A helical protein offers a binder a long, narrow surface on which nonpolar side chains lie among charged ones. The binder must cover the former with groups of matching shape while leaving the latter with partners or access to water. Here the target is a bacterial coiled coil domain-containing protein, possibly just one domain of it.

Target sequence: MSMKEAYEQKLQAQLDEWNAEIDKLKAKANGADADRKIEYEKKIDELQSMQETASKKLNELKDASDDAWKDLKAGIESAWDSMDSALKSATSRFK

Starting minibinder, 67 residues: SDPEAEAISELLDNLKLFIDVIIKALENPELSLSEAGEYLERVAEELKREIEEILERLDERRRRAAQ

Co-folded model of the target and the binder:
């Protein structure tokens, strides 16, 4: 498995984890009506589509120098970890 | 009117904005890849603070409804 393929798998796994956390938020909203559930599902579908677009953009950059690619990868990973930590904290606040 | 449903919607919008900013940073020809990485770190910190604000507003609405 290439380093790039491993990174793409990590991004997909994090999006799947976020979708699972969002599903927990939907369940904790307790009795959300059908229009709200449709809204959430649409936004989750859009997130998945945007994740695919981001992965394609990253793939287009695989020919960049190793140093430039490493810097970009580190920045994205740091940003993603910050957002993931915040989302997990948020889901814990819904009972 | 349902504060929890509003918070969930706002959280989803925040996540969409994060992914959109990633895409736009990768498309920006005026940013080196190193600059794009640094930019994304800063945006993520701002979006994290926005999540915390969403949760604070949710907590405040919950306290008011309980009183």
């Amino acid at each position: 498995m290439s380093m790039k393929e491993a990174y793409e798998q990590k991004l997909q796994a994090q999006l799947d984890e976020w979708n699972a956390e969002i599903d927990k938020l939907k369940a904790k909203a307790n009795g959300a009506d059908a229009d709200r559930k449709i809204e959430y599902e649409k936004k989750i579908d859009e997130l998945q589509s945007m994740q695919e677009t981001a992965s394609k953009k990253l793939n287009e950059l695989k020919d960049a120098s190793d140093d430039a690619w490493k810097d970009l990868k580190a920045g994205i990973e740091s940003a993603w970890d910050s957002m993931d930590s915040a989302l997990k904290s948020a889901t814990s606040r819904f009972k | 009117s349902d504060p929890e449903a509003e918070a969930i919607s706002e959280l989803l919008d925040n996540l969409k904005l994060f992914i959109d900013v990633i895409i736009k940073a990768l498309e920006n020809p005026e940013l080196s890849l190193s600059e794009a990485g640094e930019y994304l770190e800063r945006v993520a910190e701002e979006l994290k603070r926005e999540i915390e604000e969403i949760l604070e507003r949710l907590d405040e609405r919950r306290r008011r409804a309980a009183q």

Every structure and binding effect described here is predicted by computation rather than measured. The binder lays two helices along the target, with helix 1 meeting target residues such as Trp18, Tyr40 and Met50, and helix 2 running from the target's Leu61 to its Phe94. All edits are in the binder. Each mutant is built on and compared with the current lead, the best design so far, and its edits are carried forward only if it takes the lead.

The mutant A5Y/S9W is a poorer predicted binder than the start. The binder's Ala5 rests against target Arg36 and has a backbone hydrogen bond with Tyr40, while its Ser9 hydrogen-bonds to target Glu39 and Lys43. The mutant cannot be placed reliably on the target. Crowding by the new rings and removal of the serine hydroxyl are both plausible causes.

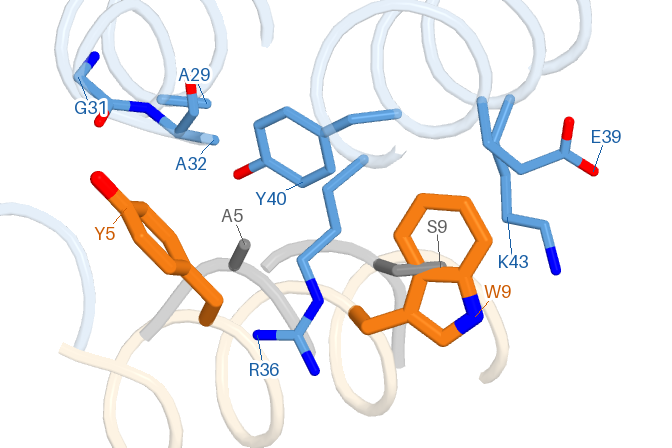
A5Y/S9W near target Arg36, Glu39, Tyr40 and Lys43, with old side chains in gray, new ones in orange and target residues in blue. These views use one predicted model apiece and draw its polar contacts as dashes; the text goes by what most predictions agree on, which may be fewer bonds.

L12W/L33W gives a predicted loss. The binder's Leu12 sits among target Tyr40, Lys43 and Ile44, and its Leu33 meets target Leu61, Ala68 and Leu72. With tryptophan at both positions, the binding geometry becomes uncertain. The side chains remain hydrophobic, so excess bulk at one or both sites is the likelier difficulty.

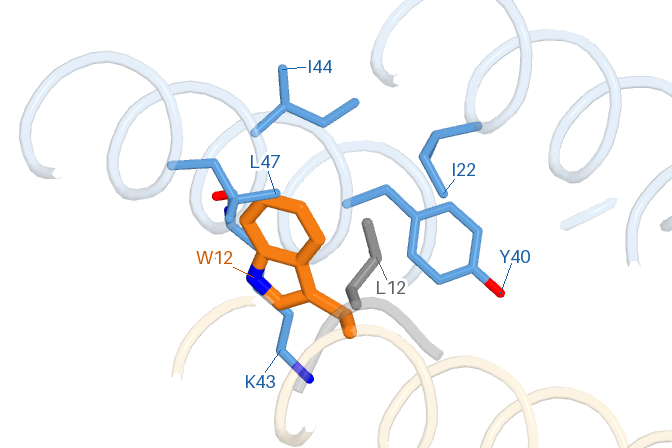
L12W, laid onto the earlier design's pose, beside target Tyr40, Lys43 and Ile44.

L33P/L40I brings a predicted gain and becomes the current lead. The binder's Pro33 keeps target Ala68 and Leu72 but gives up Leu61. Its Ile40 grazes target Ile76 and Ala79, as leucine does, and also brushes Leu72. Proline is often tolerated at the start of a helix, where this one sits, but the contacts do not show which edit helps.

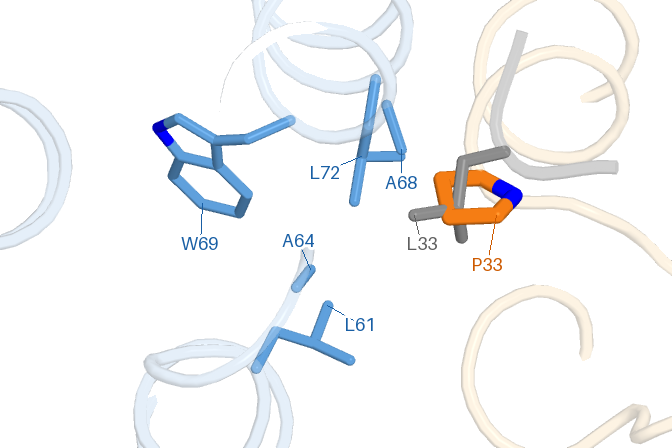
L33P with target Leu61, Ala68 and Leu72.

With I23K comes a large predicted loss. The binder's Ile23, on helix 1, lies against target Met50, Thr53, Ala54 and Lys57, and no dependable complex emerges with lysine in its place. The edit probably forces a positive charge into a largely nonpolar contact, close to the like charge of target Lys57.

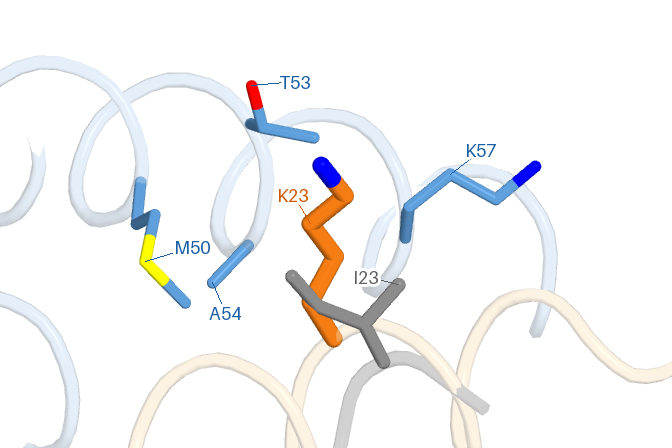
I23K with target Met50, Thr53, Ala54 and Lys57.

L12A makes a far poorer predicted binder, with no well-defined position on the target. A methyl group presumably cannot fill the space that leucine occupies among target Tyr40, Lys43 and Ile44. Because this edit stands alone, it ties the loss directly to the side chain of the binder's Leu12.

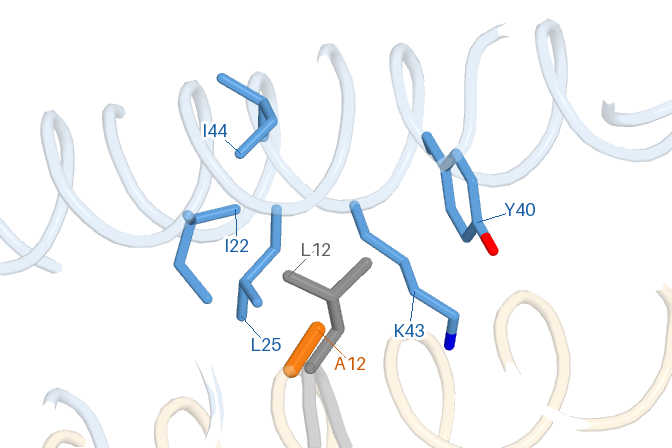
L12A among target Tyr40, Lys43 and Ile44.

E27S leaves predicted binding about the same, and the current lead stays. The binder's Glu27 lies against target Lys57 and forms a salt bridge with it, whereas serine scarcely reaches it. An ion pair near the edge of an interface may contribute little overall, because water solvates the separated charges well.

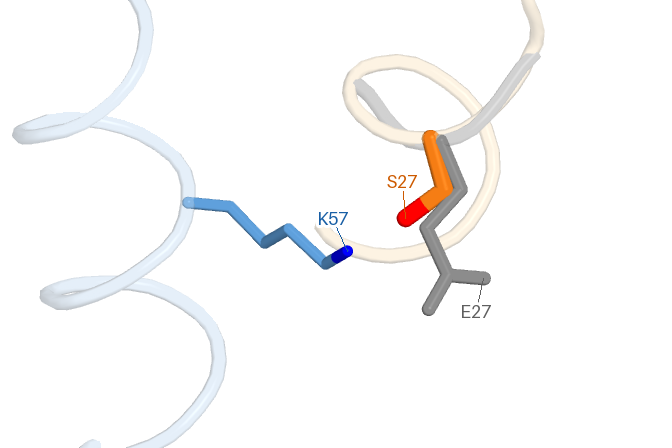
E27S opposite target Lys57.

A36V causes a large predicted loss. On binder helix 2, alanine only skims target Leu72, while valine makes fuller contact. Elsewhere, the binder's Ser9 gains a backbone hydrogen bond with target Lys43, and its Ile19 loses target Gln51. These changes do not explain so large an effect. Valine's branched side chain may nudge the helices out of alignment, or its lower helix propensity may matter.

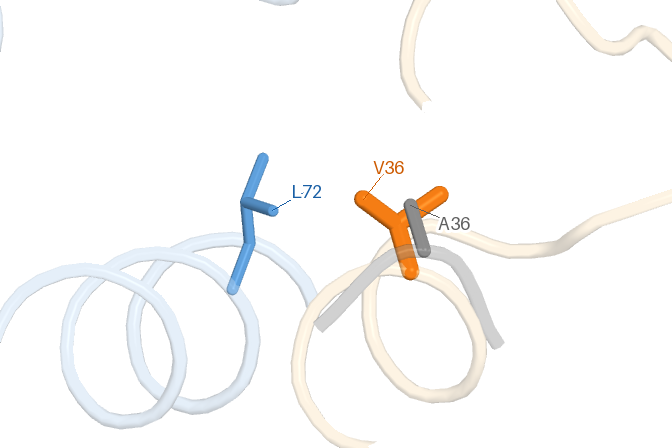
A36V beside target Leu72.

The mutant E4S/I51Y is a poorer predicted binder. Binder position 4 exchanges target Phe94 for Ala29, and position 51 extends its reach from target Ala86 to Met83 and Leu87 as well. However, the binder's Leu11, Leu15 and Ile19 lose target Ala90, Leu87 and Gln51, respectively. The tyrosine may win its contacts by displacing helix 1, although the serine could share responsibility.

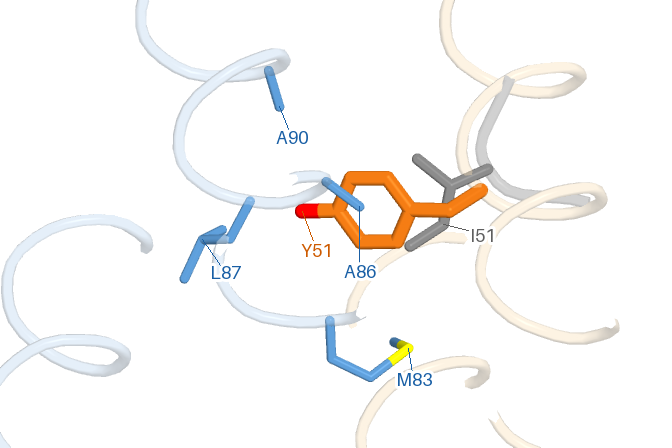
I51Y with target Met83, Ala86, Leu87 and Ala90.

L58E has little effect on predicted binding and is not kept. Glutamate touches target Phe94 just as leucine does, and the binder's Leu55 picks up target Ser89. This far along helix 2, glutamate's methylene groups may supply enough contact while its carboxylate stays in water.

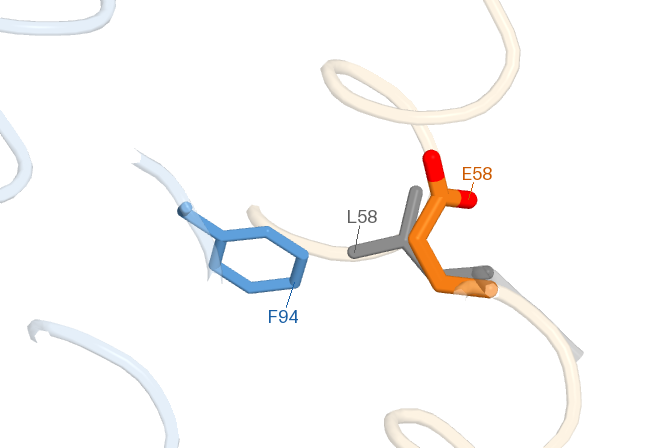
L58E beside target Phe94.

L11I yields a better predicted binder, which becomes the current lead. The leucine on helix 1 contacts target Ala90 and Phe94, and isoleucine keeps only Phe94. The binder's Leu55 gains target Ser89, but it does so in the neutral L58E mutant too, so that contact is an insufficient explanation. Isoleucine, of equal size but different branching, may simply fit the space better.

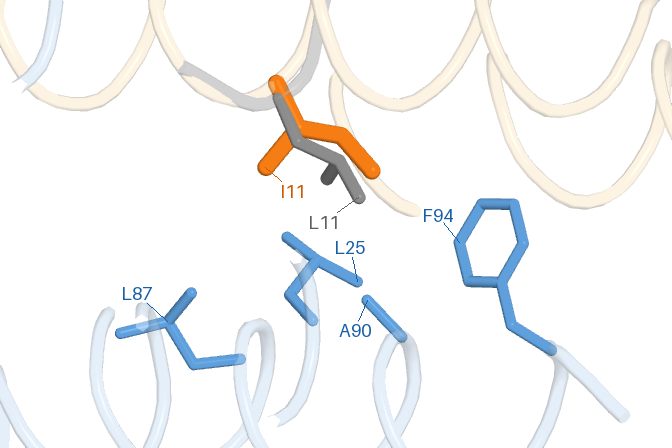
L11I among target Leu25, Leu87, Ala90 and Phe94.

For K16A/G37A, the result is a large predicted loss and an unresolved binding mode. The binder's Lys16 stretches along target Lys43, Glu46, Leu47 and Met50 and pairs its charge with Glu46. Alanine offers neither that reach nor that charge. The binder's Gly37 lightly touches target Leu72 and Gly75, where an added methyl group might intrude, so either edit could contribute.

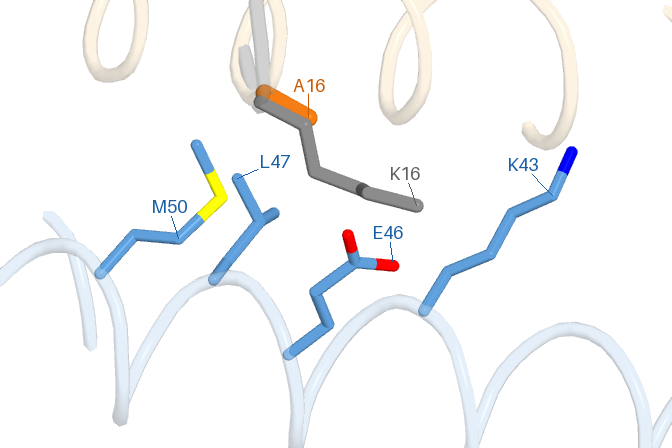
K16A with target Lys43, Glu46, Leu47 and Met50.

E4P/R62K is a much poorer predicted binder. The binder's Pro4 retains only a trace of glutamate's contact with target Phe94, while its Lys62 preserves arginine's hydrogen bond to the backbone of target Arg93. Farther away, binder Ile19 loses target Leu47. Proline might alter how helix 1 begins, but the contacts leave the size of the loss unexplained.

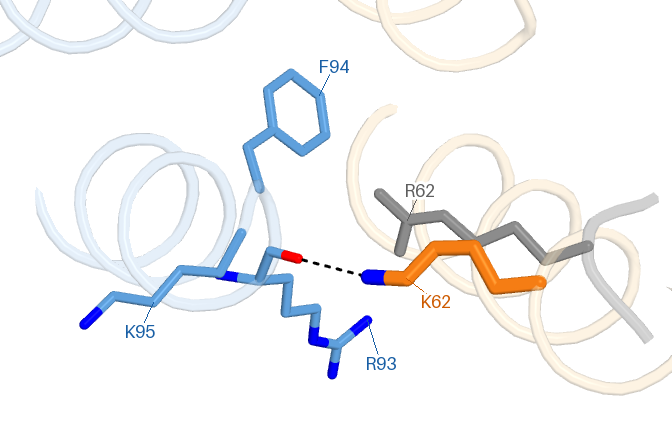
R62K near target Arg93, Phe94 and Lys95.

I8L/L12W produces a large predicted loss, and its placement on the target is uncertain. In the current lead, Ile8 nestles among target Leu25, Ala29, Tyr40 and Phe94, and Leu12, a turn along the binder helix, shares target Tyr40. A second loss involving Trp12 fits the idea of limited room there, though neither mutant separates it from its companion edit.

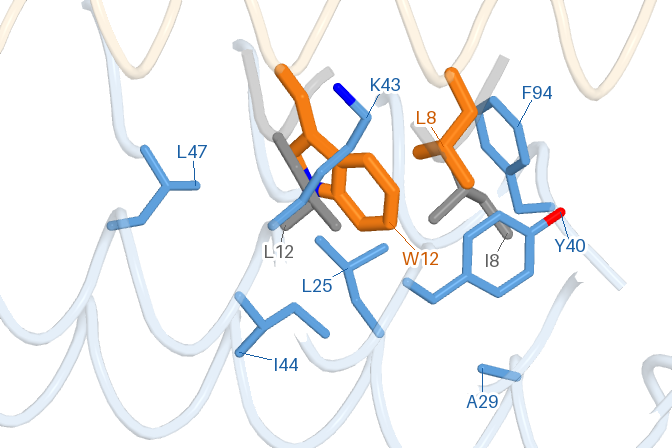
I8L/L12W with target Leu25, Ala29, Tyr40, Lys43, Ile44 and Phe94.

A large predicted loss follows E6K/L12V. The binder's Glu6 only brushes target Arg36, and Lys6 has no lasting contact. Its Val12 keeps target Lys43 and Ile44 but trades Tyr40 for Leu47. Although binder Ala5 now leans on target Tyr40, binder Ile8, Leu15 and Lys16 lose target Ala29, Ile22 and Lys43, respectively. The shorter valine may reseat helix 1, and the charge reversal near the target's arginine may add a penalty.

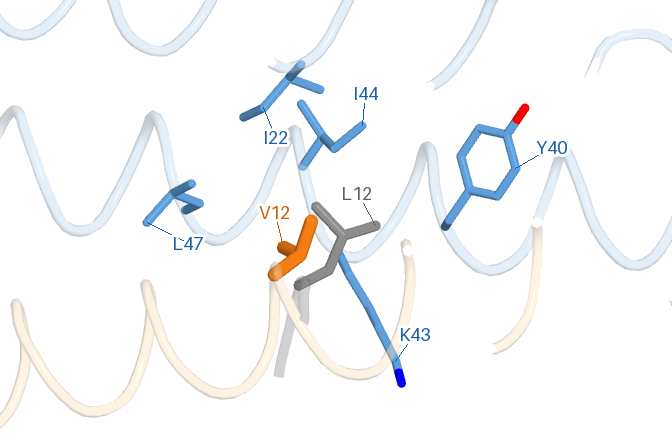
L12V with target Tyr40, Lys43, Ile44 and Leu47.

E6Q/D13W makes a far poorer predicted binder, for which no trustworthy arrangement is found. While the binder's Glu6 is marginal to target Arg36, its Asp13 lies against target Lys43 and forms a salt bridge. Both edits remove negative charge near positive target residues, which may be costly, and tryptophan adds bulk as well.

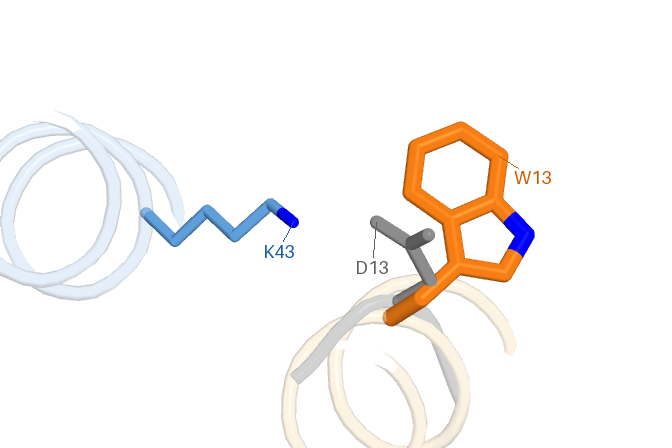
D13W beside target Lys43.

D13I/L55I also gives a large predicted loss. The binder's Ile13 loses the salt bridge to target Lys43 and finds no steady substitute, while its Ile55 holds target Ala90 and Arg93 but releases Ser89. Binder Ile8 and Ile19 part from target Ala29 and Leu47, and binder Ser9 loses its hydrogen bond to target Glu39. The aspartate may help align helix 1, but it is never edited alone.

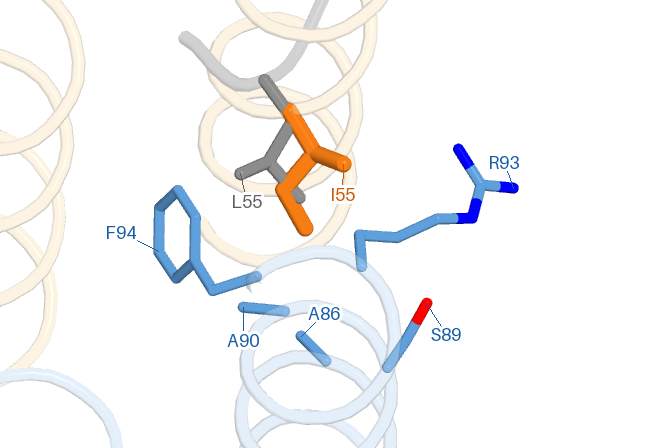
L55I with target Ser89, Ala90 and Arg93.

The mutant I8Y/A44L is a much poorer predicted binder and has no reliable bound structure. Binder Ile8 fits among target Leu25, Ala29, Tyr40 and Phe94, and binder Ala44 faces target Ala79 and Met83. Both edits enlarge side chains already in contact, so either could prop the proteins apart.

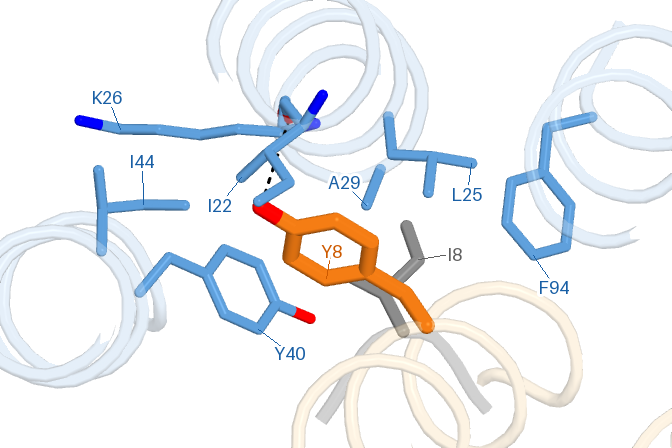
I8Y among target Leu25, Ala29, Tyr40 and Phe94.

F18A leads to a large predicted loss. The binder's Phe18, in the middle of helix 1, meets a nonpolar cluster of target Trp18, Ala79, Trp80 and Met83. Without the ring, the complex is poorly defined, probably because alanine leaves a gap against this broad aromatic surface.

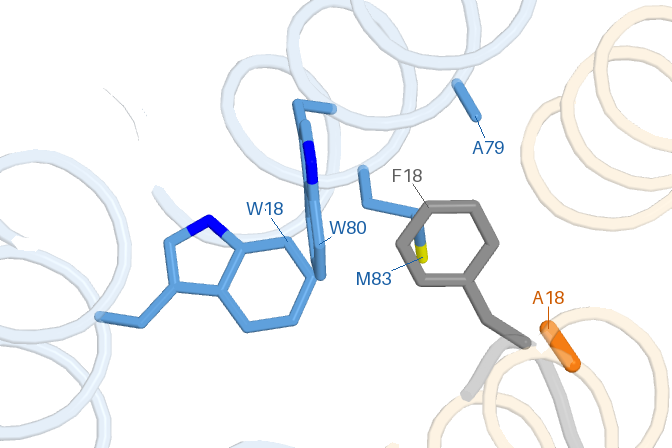
F18A with target Trp18, Ala79, Trp80 and Met83.

P33L/S34R gives a predicted gain and becomes the current lead. In the preceding lead, binder Pro33 contacts only target Ala68, and leucine recovers Leu61 and Leu72. Binder Arg34 rests against target Asp71, as serine does, while binder Leu15 loses target Leu87. Fuller nonpolar packing and attraction between arginine and aspartate are both plausible benefits, although no salt bridge appears and the edits cannot be credited separately.

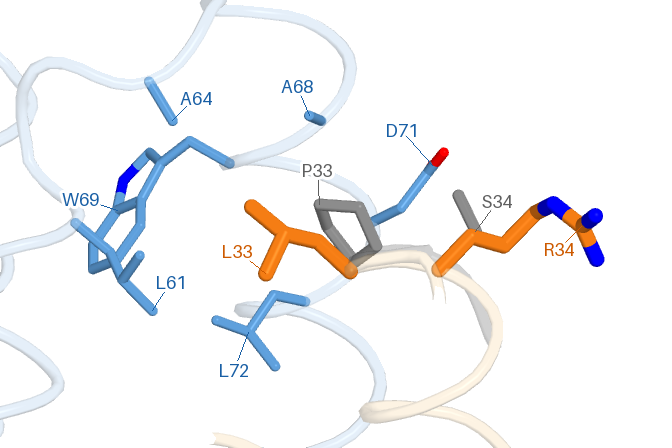
P33L/S34R with target Leu61, Ala68, Asp71 and Leu72.

This mutant is the best design overall, a far better predicted binder than the start, with a confidently modelled interface. It carries L11I, S34R and L40I, position 33 having returned to leucine. In this complex, the binder's Ile11 lies against target Leu25.

Final sequence: SDPEAEAISEILDNLKLFIDVIIKALENPELSLREAGEYIERVAEELKREIEEILERLDERRRRAAQ

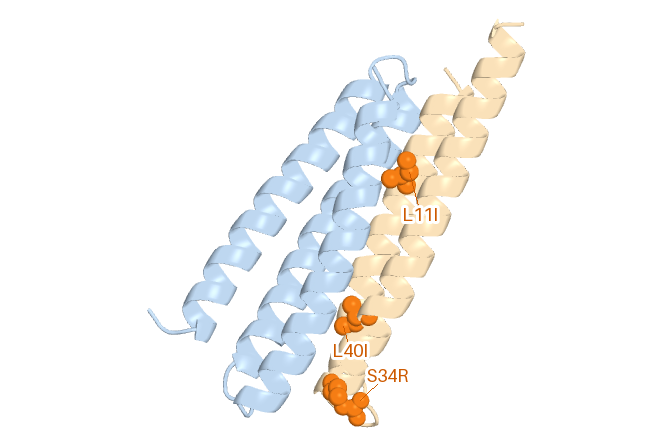
The whole final complex, with the target in pale blue, the binder in pale orange and the side chains changed by L11I/S34R/L40I as orange spheres.

For this target, the predictions favor a closely fitted nonpolar face on binder helix 1. Single edits give the clearest support to leucine at 12 against target Tyr40 and Ile44, phenylalanine at 18 against target Trp18 and Trp80, isoleucine at 23 beside target Met50, and isoleucine over leucine at 11. The binder's Ile8, Leu15, Ile19 and Leu26 complete that face. Along its border, paired edits suggest keeping the binder's Ser9 for hydrogen bonding, an acid at 13 for target Lys43, and a long basic side chain at 16 for target Glu46.

On binder helix 2, the predictions favor alanine over valine at 36, and the best design combines Leu33, Arg34 and Ile40 with small residues at 37 and 44. Binder positions 27 and 58 tolerate the polar replacements tried. The edits to avoid are those that hollow out the nonpolar face, put a charge within it, strip the ion pairs to target Lys43 and Glu46, or add bulk where a smaller side chain already reaches the target.